User: The target is an HTH LytTR-type domain-containing protein from Lactococcus, possibly just one domain of it.

Target sequence: MKIIKKIDPDKKQTTLIIETWNEREAEKIIQCFDDRVRINTTKGIRLMKRSDVIYVEALRNYLKIHTTDHIDTLRLPLYKIKEILGEDFIQVSRSYLINYNYLTAVEADFVNGMVARVAGLKIPISRTYLKNLYDRMEEEK

Starting minibinder: STRIIIESGGKRYEFELDDDNYEEVLRAFKELLREAIREGNFSLAYVARKLIKYVRMAIREARQ

A model of the two together, with the target as the first chain:
Amino acid sequence: MKIIKKIDPDKKQTTLIIETWNEREAEKIIQCFDDRVRINTTKGIRLMKRSDVIYVEALRNYLKIHTTDHIDTLRLPLYKIKEILGEDFIQVSRSYLINYNYLTAVEADFVNGMVARVAGLKIPISRTYLKNLYDRMEEEK
Amino acid sequence: STRIIIESGGKRYEFELDDDNYEEVLRAFKELLREAIREGNFSLAYVARKLIKYVRMAIREARQ
């Protein structure tokens, strides 16, 4: 059995090829790549890829989901979208959820305090949420 | 056994998964992740993270 999966969230394609006699193992591996989610936006139901989502911004009663090619608006609390998007999404403040796969740096910024560099953007990290990010970074060691 | 082939950034990585080498493969995937991050290759980092997740689950299941 040969399964080919192409991944290109930063437009640098990565191809995963699985060659196995063990169909059950291949299915378990593919399940880890279950990337699509269905969300109710203000403009209707959207099917999107978690890997396309860069960060989520909470504004009063709305969320803005910033993807690689557009922004979706939802009427959900941040904790609900975090449950939907899954474990790769780390809350870094009351207002921001970032996709850990786009994190390039955590920096001190004179104006903003701590910031996360996410796909070239600066996203502020509030002090009480910094542990969430550092805990995930420690898990990857 | 399962053979994992990853092609990214003009490079090719090959890994063999077996019932008795999951710990060694986990270390190799973590090294791949560190390389991907260092090079800013986010799609490779994404793939590496998902493979690490799988191998951790496989190790846990083997202990049961």

How does the binder sit?

Model: All structures and binding changes here are computed predictions, with nothing measured. The binder's first strand pairs backbone to backbone with the target strand carrying Thr15, Ile17 and Glu19. Its second helix lies across target Cys32 and Phe33, with Phe42 against target Asp10 and Tyr102, and basic side chains reaching target Glu87, Asp88 and Glu140.

User: What does the first step, p.Lys30Leu + p.Lys50Arg, do?

Model: Predicted binding is essentially unchanged, so the starting design stays. Leu30, in the first helix, meets target Glu140, while Arg50 repeats lysine's contacts with target Cys32, Phe33 and Asp88.

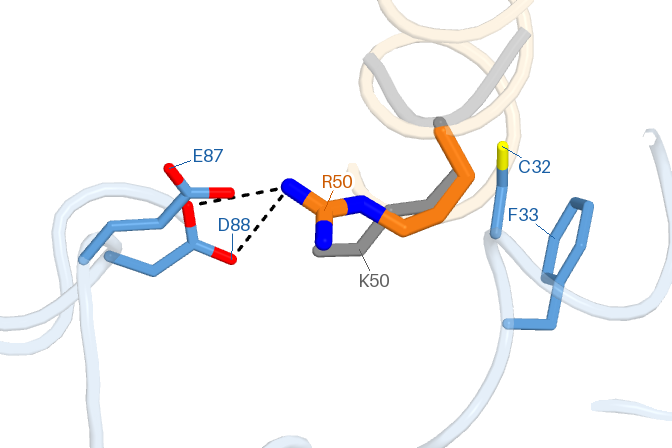
The p.Lys50Arg site near target Cys32, Phe33, Glu87 and Asp88, with the old side chain gray, the new one orange and target residues blue. Only one of the repeated predictions is pictured each time, with dashes for its possible hydrogen bonds; the text goes by what most predictions agree on, which may be fewer bonds.

User: And p.Gly9Glu + p.Ile37Lys + p.Phe42Ile + p.Ala58Leu?

Model: This set is predicted to improve binding and becomes the best design so far. Lys37 forms a salt bridge with target Glu140, where isoleucine had no lasting contact. Loop residue Glu9 rests against target Lys12, Ile42 retains target Asp10 and Tyr102 but loses Thr104, and Leu58 grazes target Glu25. The new charge pair may help, but no substitution is isolated.

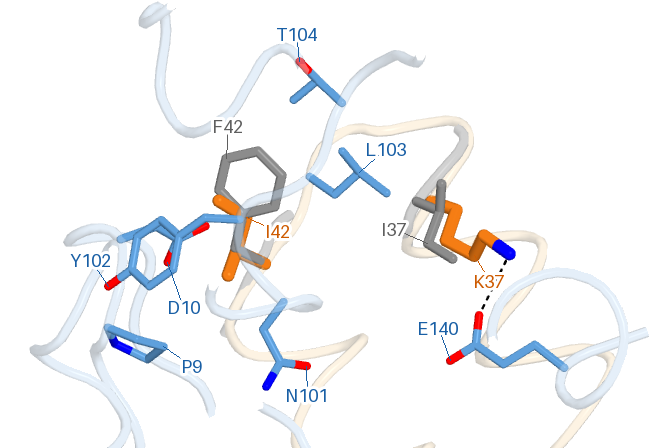
The p.Phe42Ile and p.Ile37Lys sites with target Asp10, Tyr102, Thr104 and Glu140.

User: What about p.Lys50Arg alone on that design?

Model: It makes no appreciable difference to predicted binding and is left out. Arginine keeps target Phe33 and Asp88, trading contact with Cys32 for a salt bridge to Glu87.

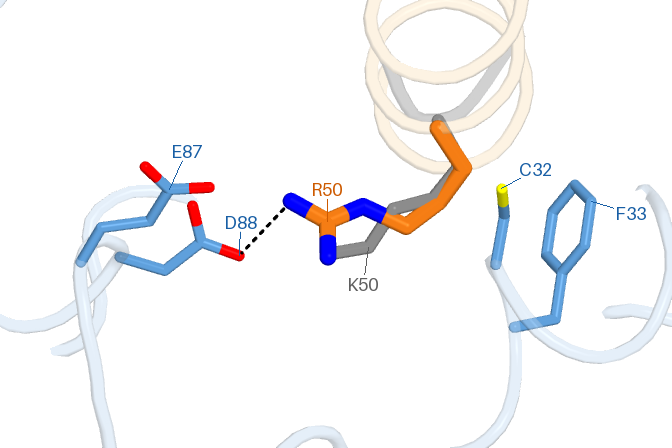
The p.Lys50Arg site beside target Cys32, Phe33, Glu87 and Asp88.

User: Next is p.Tyr46Glu + p.Lys53Ala, both in the second helix.

Model: The pair is predicted to weaken binding and is dropped. Tyr46 lay against target Ile7 and Phe33, whereas glutamate finds no stable partner, perhaps because a charge suits that nonpolar patch poorly. Ala53 also forfeits the salt bridge to target Glu87.

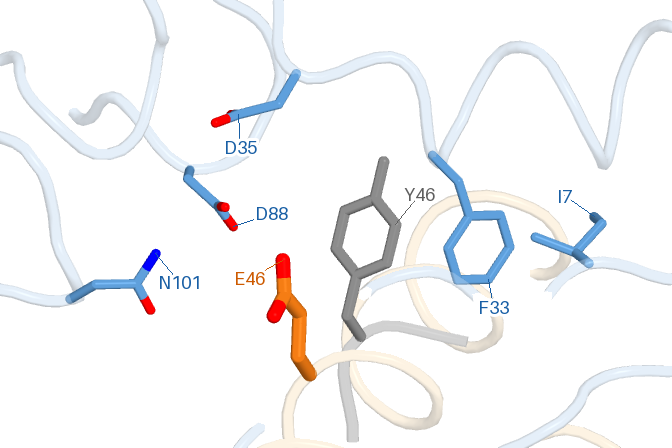
The p.Tyr46Glu site near target Ile7, Phe33 and Asp35.

User: How does p.Ile5Met + p.Lys37Tyr + p.Arg49Asn + p.Arg56Lys fare?

Model: It is predicted to impair binding, so it is set aside. Met5 preserves the strand pairing, and Lys56 hydrogen-bonds to the backbone of target Glu139. Tyr37 and Asn49, however, lose their predecessors' salt bridges to target Glu140, and Arg49's hydrogen bond to target Asn101 goes too. Those losses are a plausible cause.

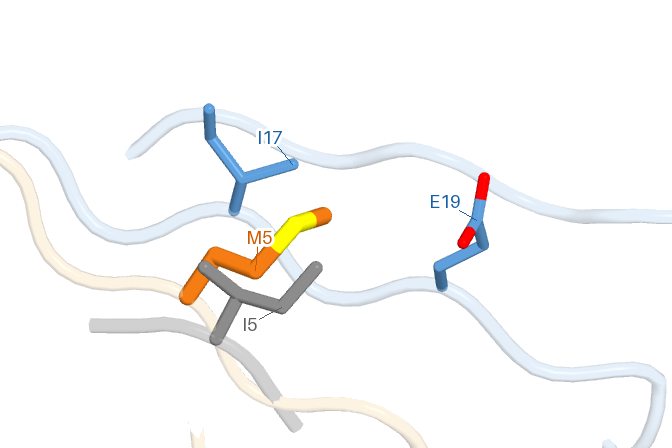
The p.Ile5Met site with target Ile17 and Glu19.

User: And p.Glu9Gly + p.Ile42Arg + p.Lys53Ala + p.Leu58Ala?

Model: Weaker binding is predicted, and none is kept. Arg42 leaves target Tyr102 and only brushes Asp10, despite their opposite charges. Gly9 gives up target Lys12, Ala53 loses the bridge to target Glu87, and Ala58 makes no lasting contact. The cost could be shared.

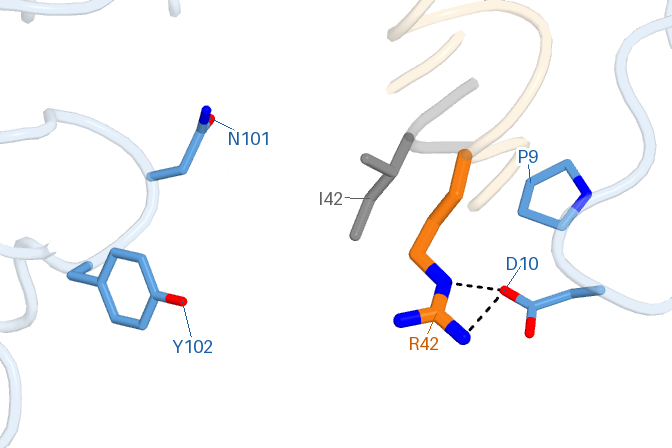
The p.Ile42Arg site with target Asp10 and Tyr102.

User: What happens with p.Ile5Glu + p.Leu17His + p.Leu33Asn + p.Gly40Tyr?

Model: These are predicted to weaken binding sharply and are discarded. Glu5 still pairs with the target strand but puts a negative charge beside target Glu19, probably a repulsive arrangement. Asn33 largely loses leucine's contact with target Glu140, while His17 and Tyr40 offer little at the interface.

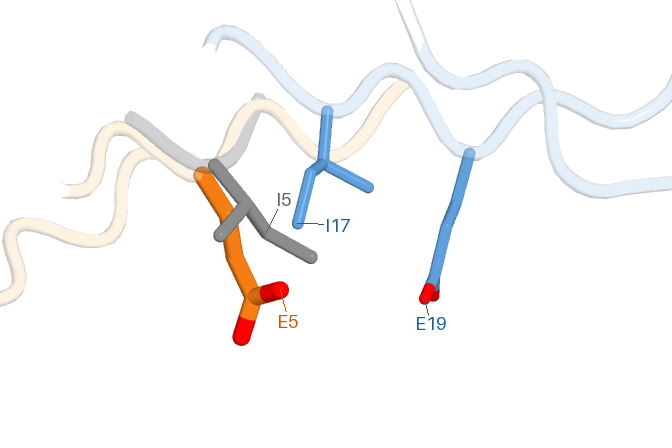
The p.Ile5Glu site next to target Ile17 and Glu19.

User: Then p.Glu9Ala + p.Leu17Ile + p.Ile42Glu + p.Arg56Lys?

Model: The combination is predicted to impair binding and is not adopted. Lys56 gains a salt bridge to target Glu139, but Glu42 loses target Asp10 and Tyr102, and Ala9 loses target Lys12. Ile17 sheds what was only a faint contact.

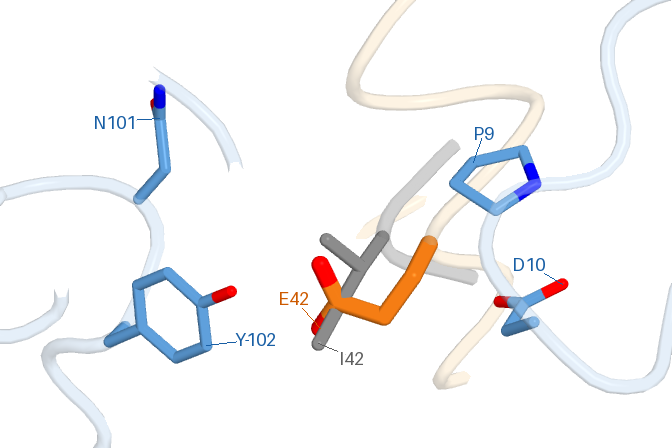
The p.Ile42Glu site near target Asp10 and Tyr102.

User: What of p.Ile6Val + p.Ala28Gly + p.Lys30Gln + p.Ile42Glu?

Model: Binding is predicted to weaken, so the best design so far stands. Glu42 again disengages. The other positions have little target contact before or after, though glycine at 28 could loosen the binder's first helix.

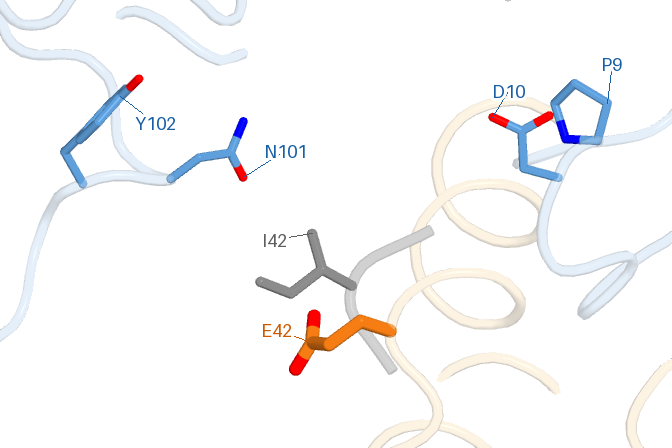
The p.Ile42Glu site with target Pro9, Asp10 and Tyr102.

User: And p.Ile42Glu + p.Lys50Arg?

Model: This pair is predicted to impair binding and is dropped. Arg50 keeps lysine's partners and was neutral alone, which points to Glu42. A carboxylate probably fits poorly beside acidic target Asp10 and cannot replace isoleucine's nonpolar contact with target Tyr102.

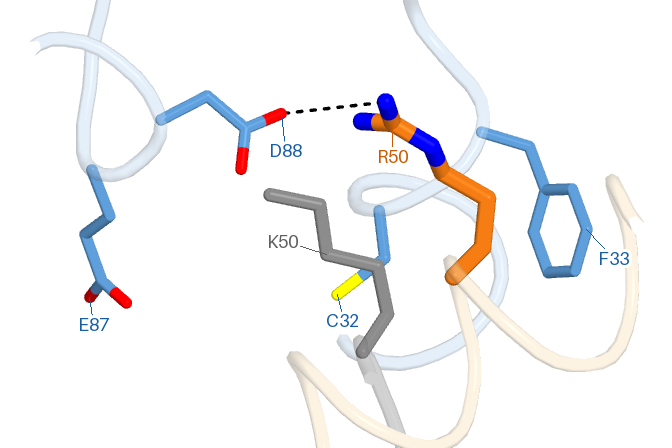
The p.Lys50Arg site among target Cys32, Phe33 and Asp88.

User: What does p.Leu33Tyr + p.Lys53Leu do?

Model: It is predicted to strengthen binding, and both substitutions carry forward. In the first helix, Tyr33 keeps leucine's contact with target Glu140, adds Tyr100 and hydrogen-bonds to Asn101, as suits a ring with a polar tip. Binder Lys37 switches from target Glu140 to the backbone of Tyr100 and Leu103. Leu53 loses the salt bridge to target Glu87, so that bridge seems dispensable here, though the two effects are not separated.

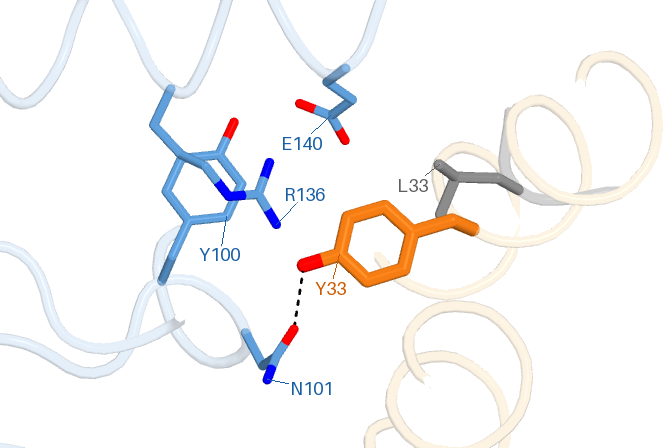
The p.Leu33Tyr site with target Tyr100, Asn101 and Glu140.

User: Next comes p.Lys30His + p.Lys50Met.

Model: Predicted binding holds about level, and neither is retained. His30 stays at the fringe of the interface. Met50 lies against target Phe33 as lysine does, suggesting that a long side chain there can do without a charge.

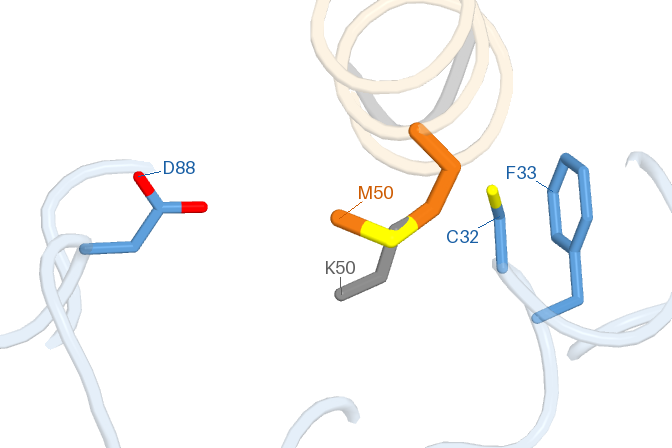
The p.Lys50Met site near target Cys32, Phe33 and Asp88.

User: And p.Tyr46Met alone?

Model: This substitution is predicted to improve binding, giving a new best design so far. Tyrosine touched target Ile7, Phe33, Asp35 and Ser51, with a hydrogen bond to Asp35. Methionine keeps Ser51 and turns to Asn101 and Tyr102, where a slimmer, flexible chain may fit better. Binder Arg56 also gains a salt bridge to target Glu87.

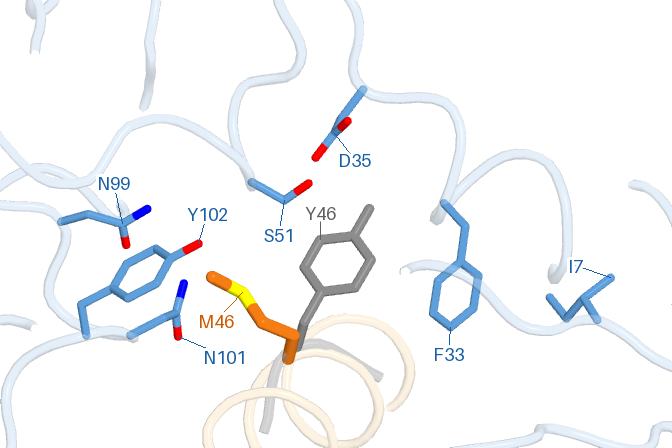
The p.Tyr46Met site with target Phe33, Asp35, Ser51, Asn101 and Tyr102.

User: How about p.Met46Gln?

Model: No real change in binding is predicted, and methionine stays. Glutamine loses target Asn101 and Tyr102 but hydrogen-bonds to the backbone of Ser51, which may compensate.

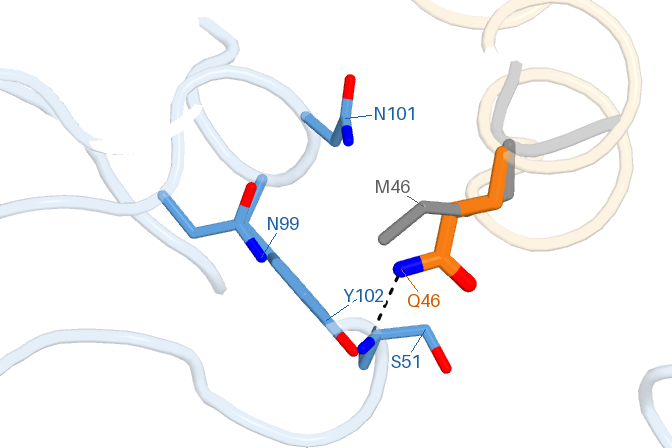
The p.Met46Gln site with target Ser51, Asn101 and Tyr102.

User: What about p.Ser1Ala + p.Arg49Glu?

Model: Together they are predicted to impair binding severely and are discarded. Position 1 only skims the target either way. Arg49 by now forms salt bridges with target Glu87 and Asp88, whereas Glu49 loses them and faces Asp88 with a like charge. That reversal is the likely cause, despite a new hydrogen bond to target Asn101.

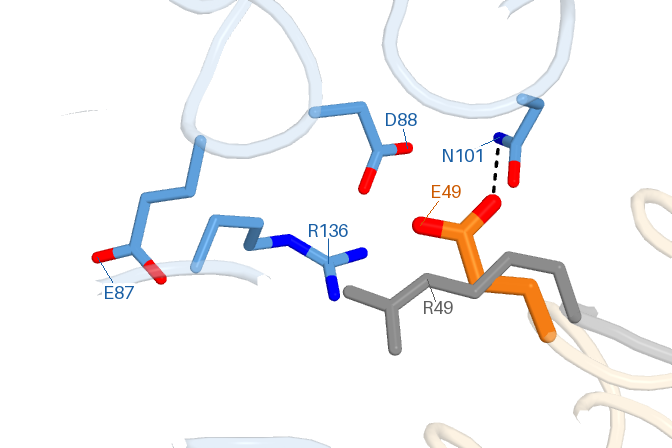
The p.Arg49Glu site with target Glu87, Asp88, Asn101 and Arg136.

User: And p.Lys37Arg?

Model: It is predicted to weaken binding, so lysine remains. Arginine gains a salt bridge to target Glu140 and still bonds to the backbone of Leu103, but loses the hydrogen bond to Tyr100 and close contact with Asn101 and Leu103. Lysine's compact tip may fit these backbone groups better.

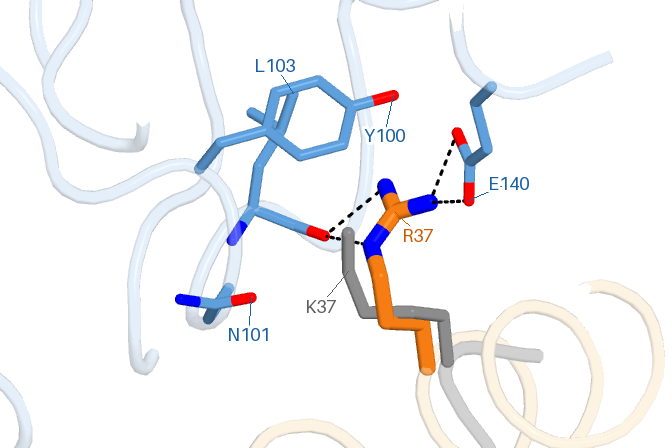
The p.Lys37Arg site with target Tyr100, Asn101, Leu103 and Glu140.

User: Which design is best overall?

Model: The one carrying p.Gly9Glu + p.Leu33Tyr + p.Ile37Lys + p.Phe42Ile + p.Tyr46Met + p.Lys53Leu + p.Ala58Leu. It is predicted to bind far better than the start, with a confidently modelled interface.

Final sequence: STRIIIESEGKRYEFELDDDNYEEVLRAFKELYREAKREGNISLAMVARKLILYVRMLIREARQ

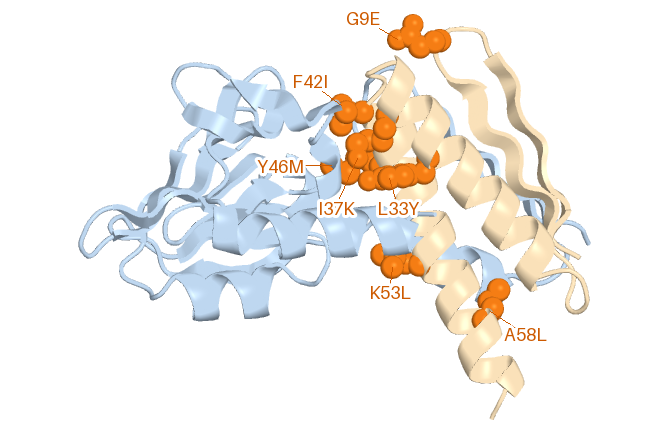
The final complex, with the target pale blue, the binder pale orange and side chains that differ from the start as orange spheres.

User: So what does this target want from a binder?

Model: The predictions favor a strand paired along target Thr15 to Glu19, with a nonpolar residue at binder position 5, and a helix whose Val47, Lys50 and Tyr54 cover the target surface around Cys32 and Phe33. Against target Tyr100 to Leu103, they favor tyrosine at binder position 33, lysine at 37 and a hydrophobic residue such as isoleucine at 42. Binder position 46 suits a flexible, uncharged methionine or glutamine, and 49 suits arginine facing target Glu87 and Asp88. Positions 30 and 50 appear more tolerant.

They disfavor arginine at binder position 37, either charge at 42, and glutamate at 5, 46 or 49, although only the first was tried alone. An added salt bridge does not guarantee stronger predicted binding if it displaces a close fit.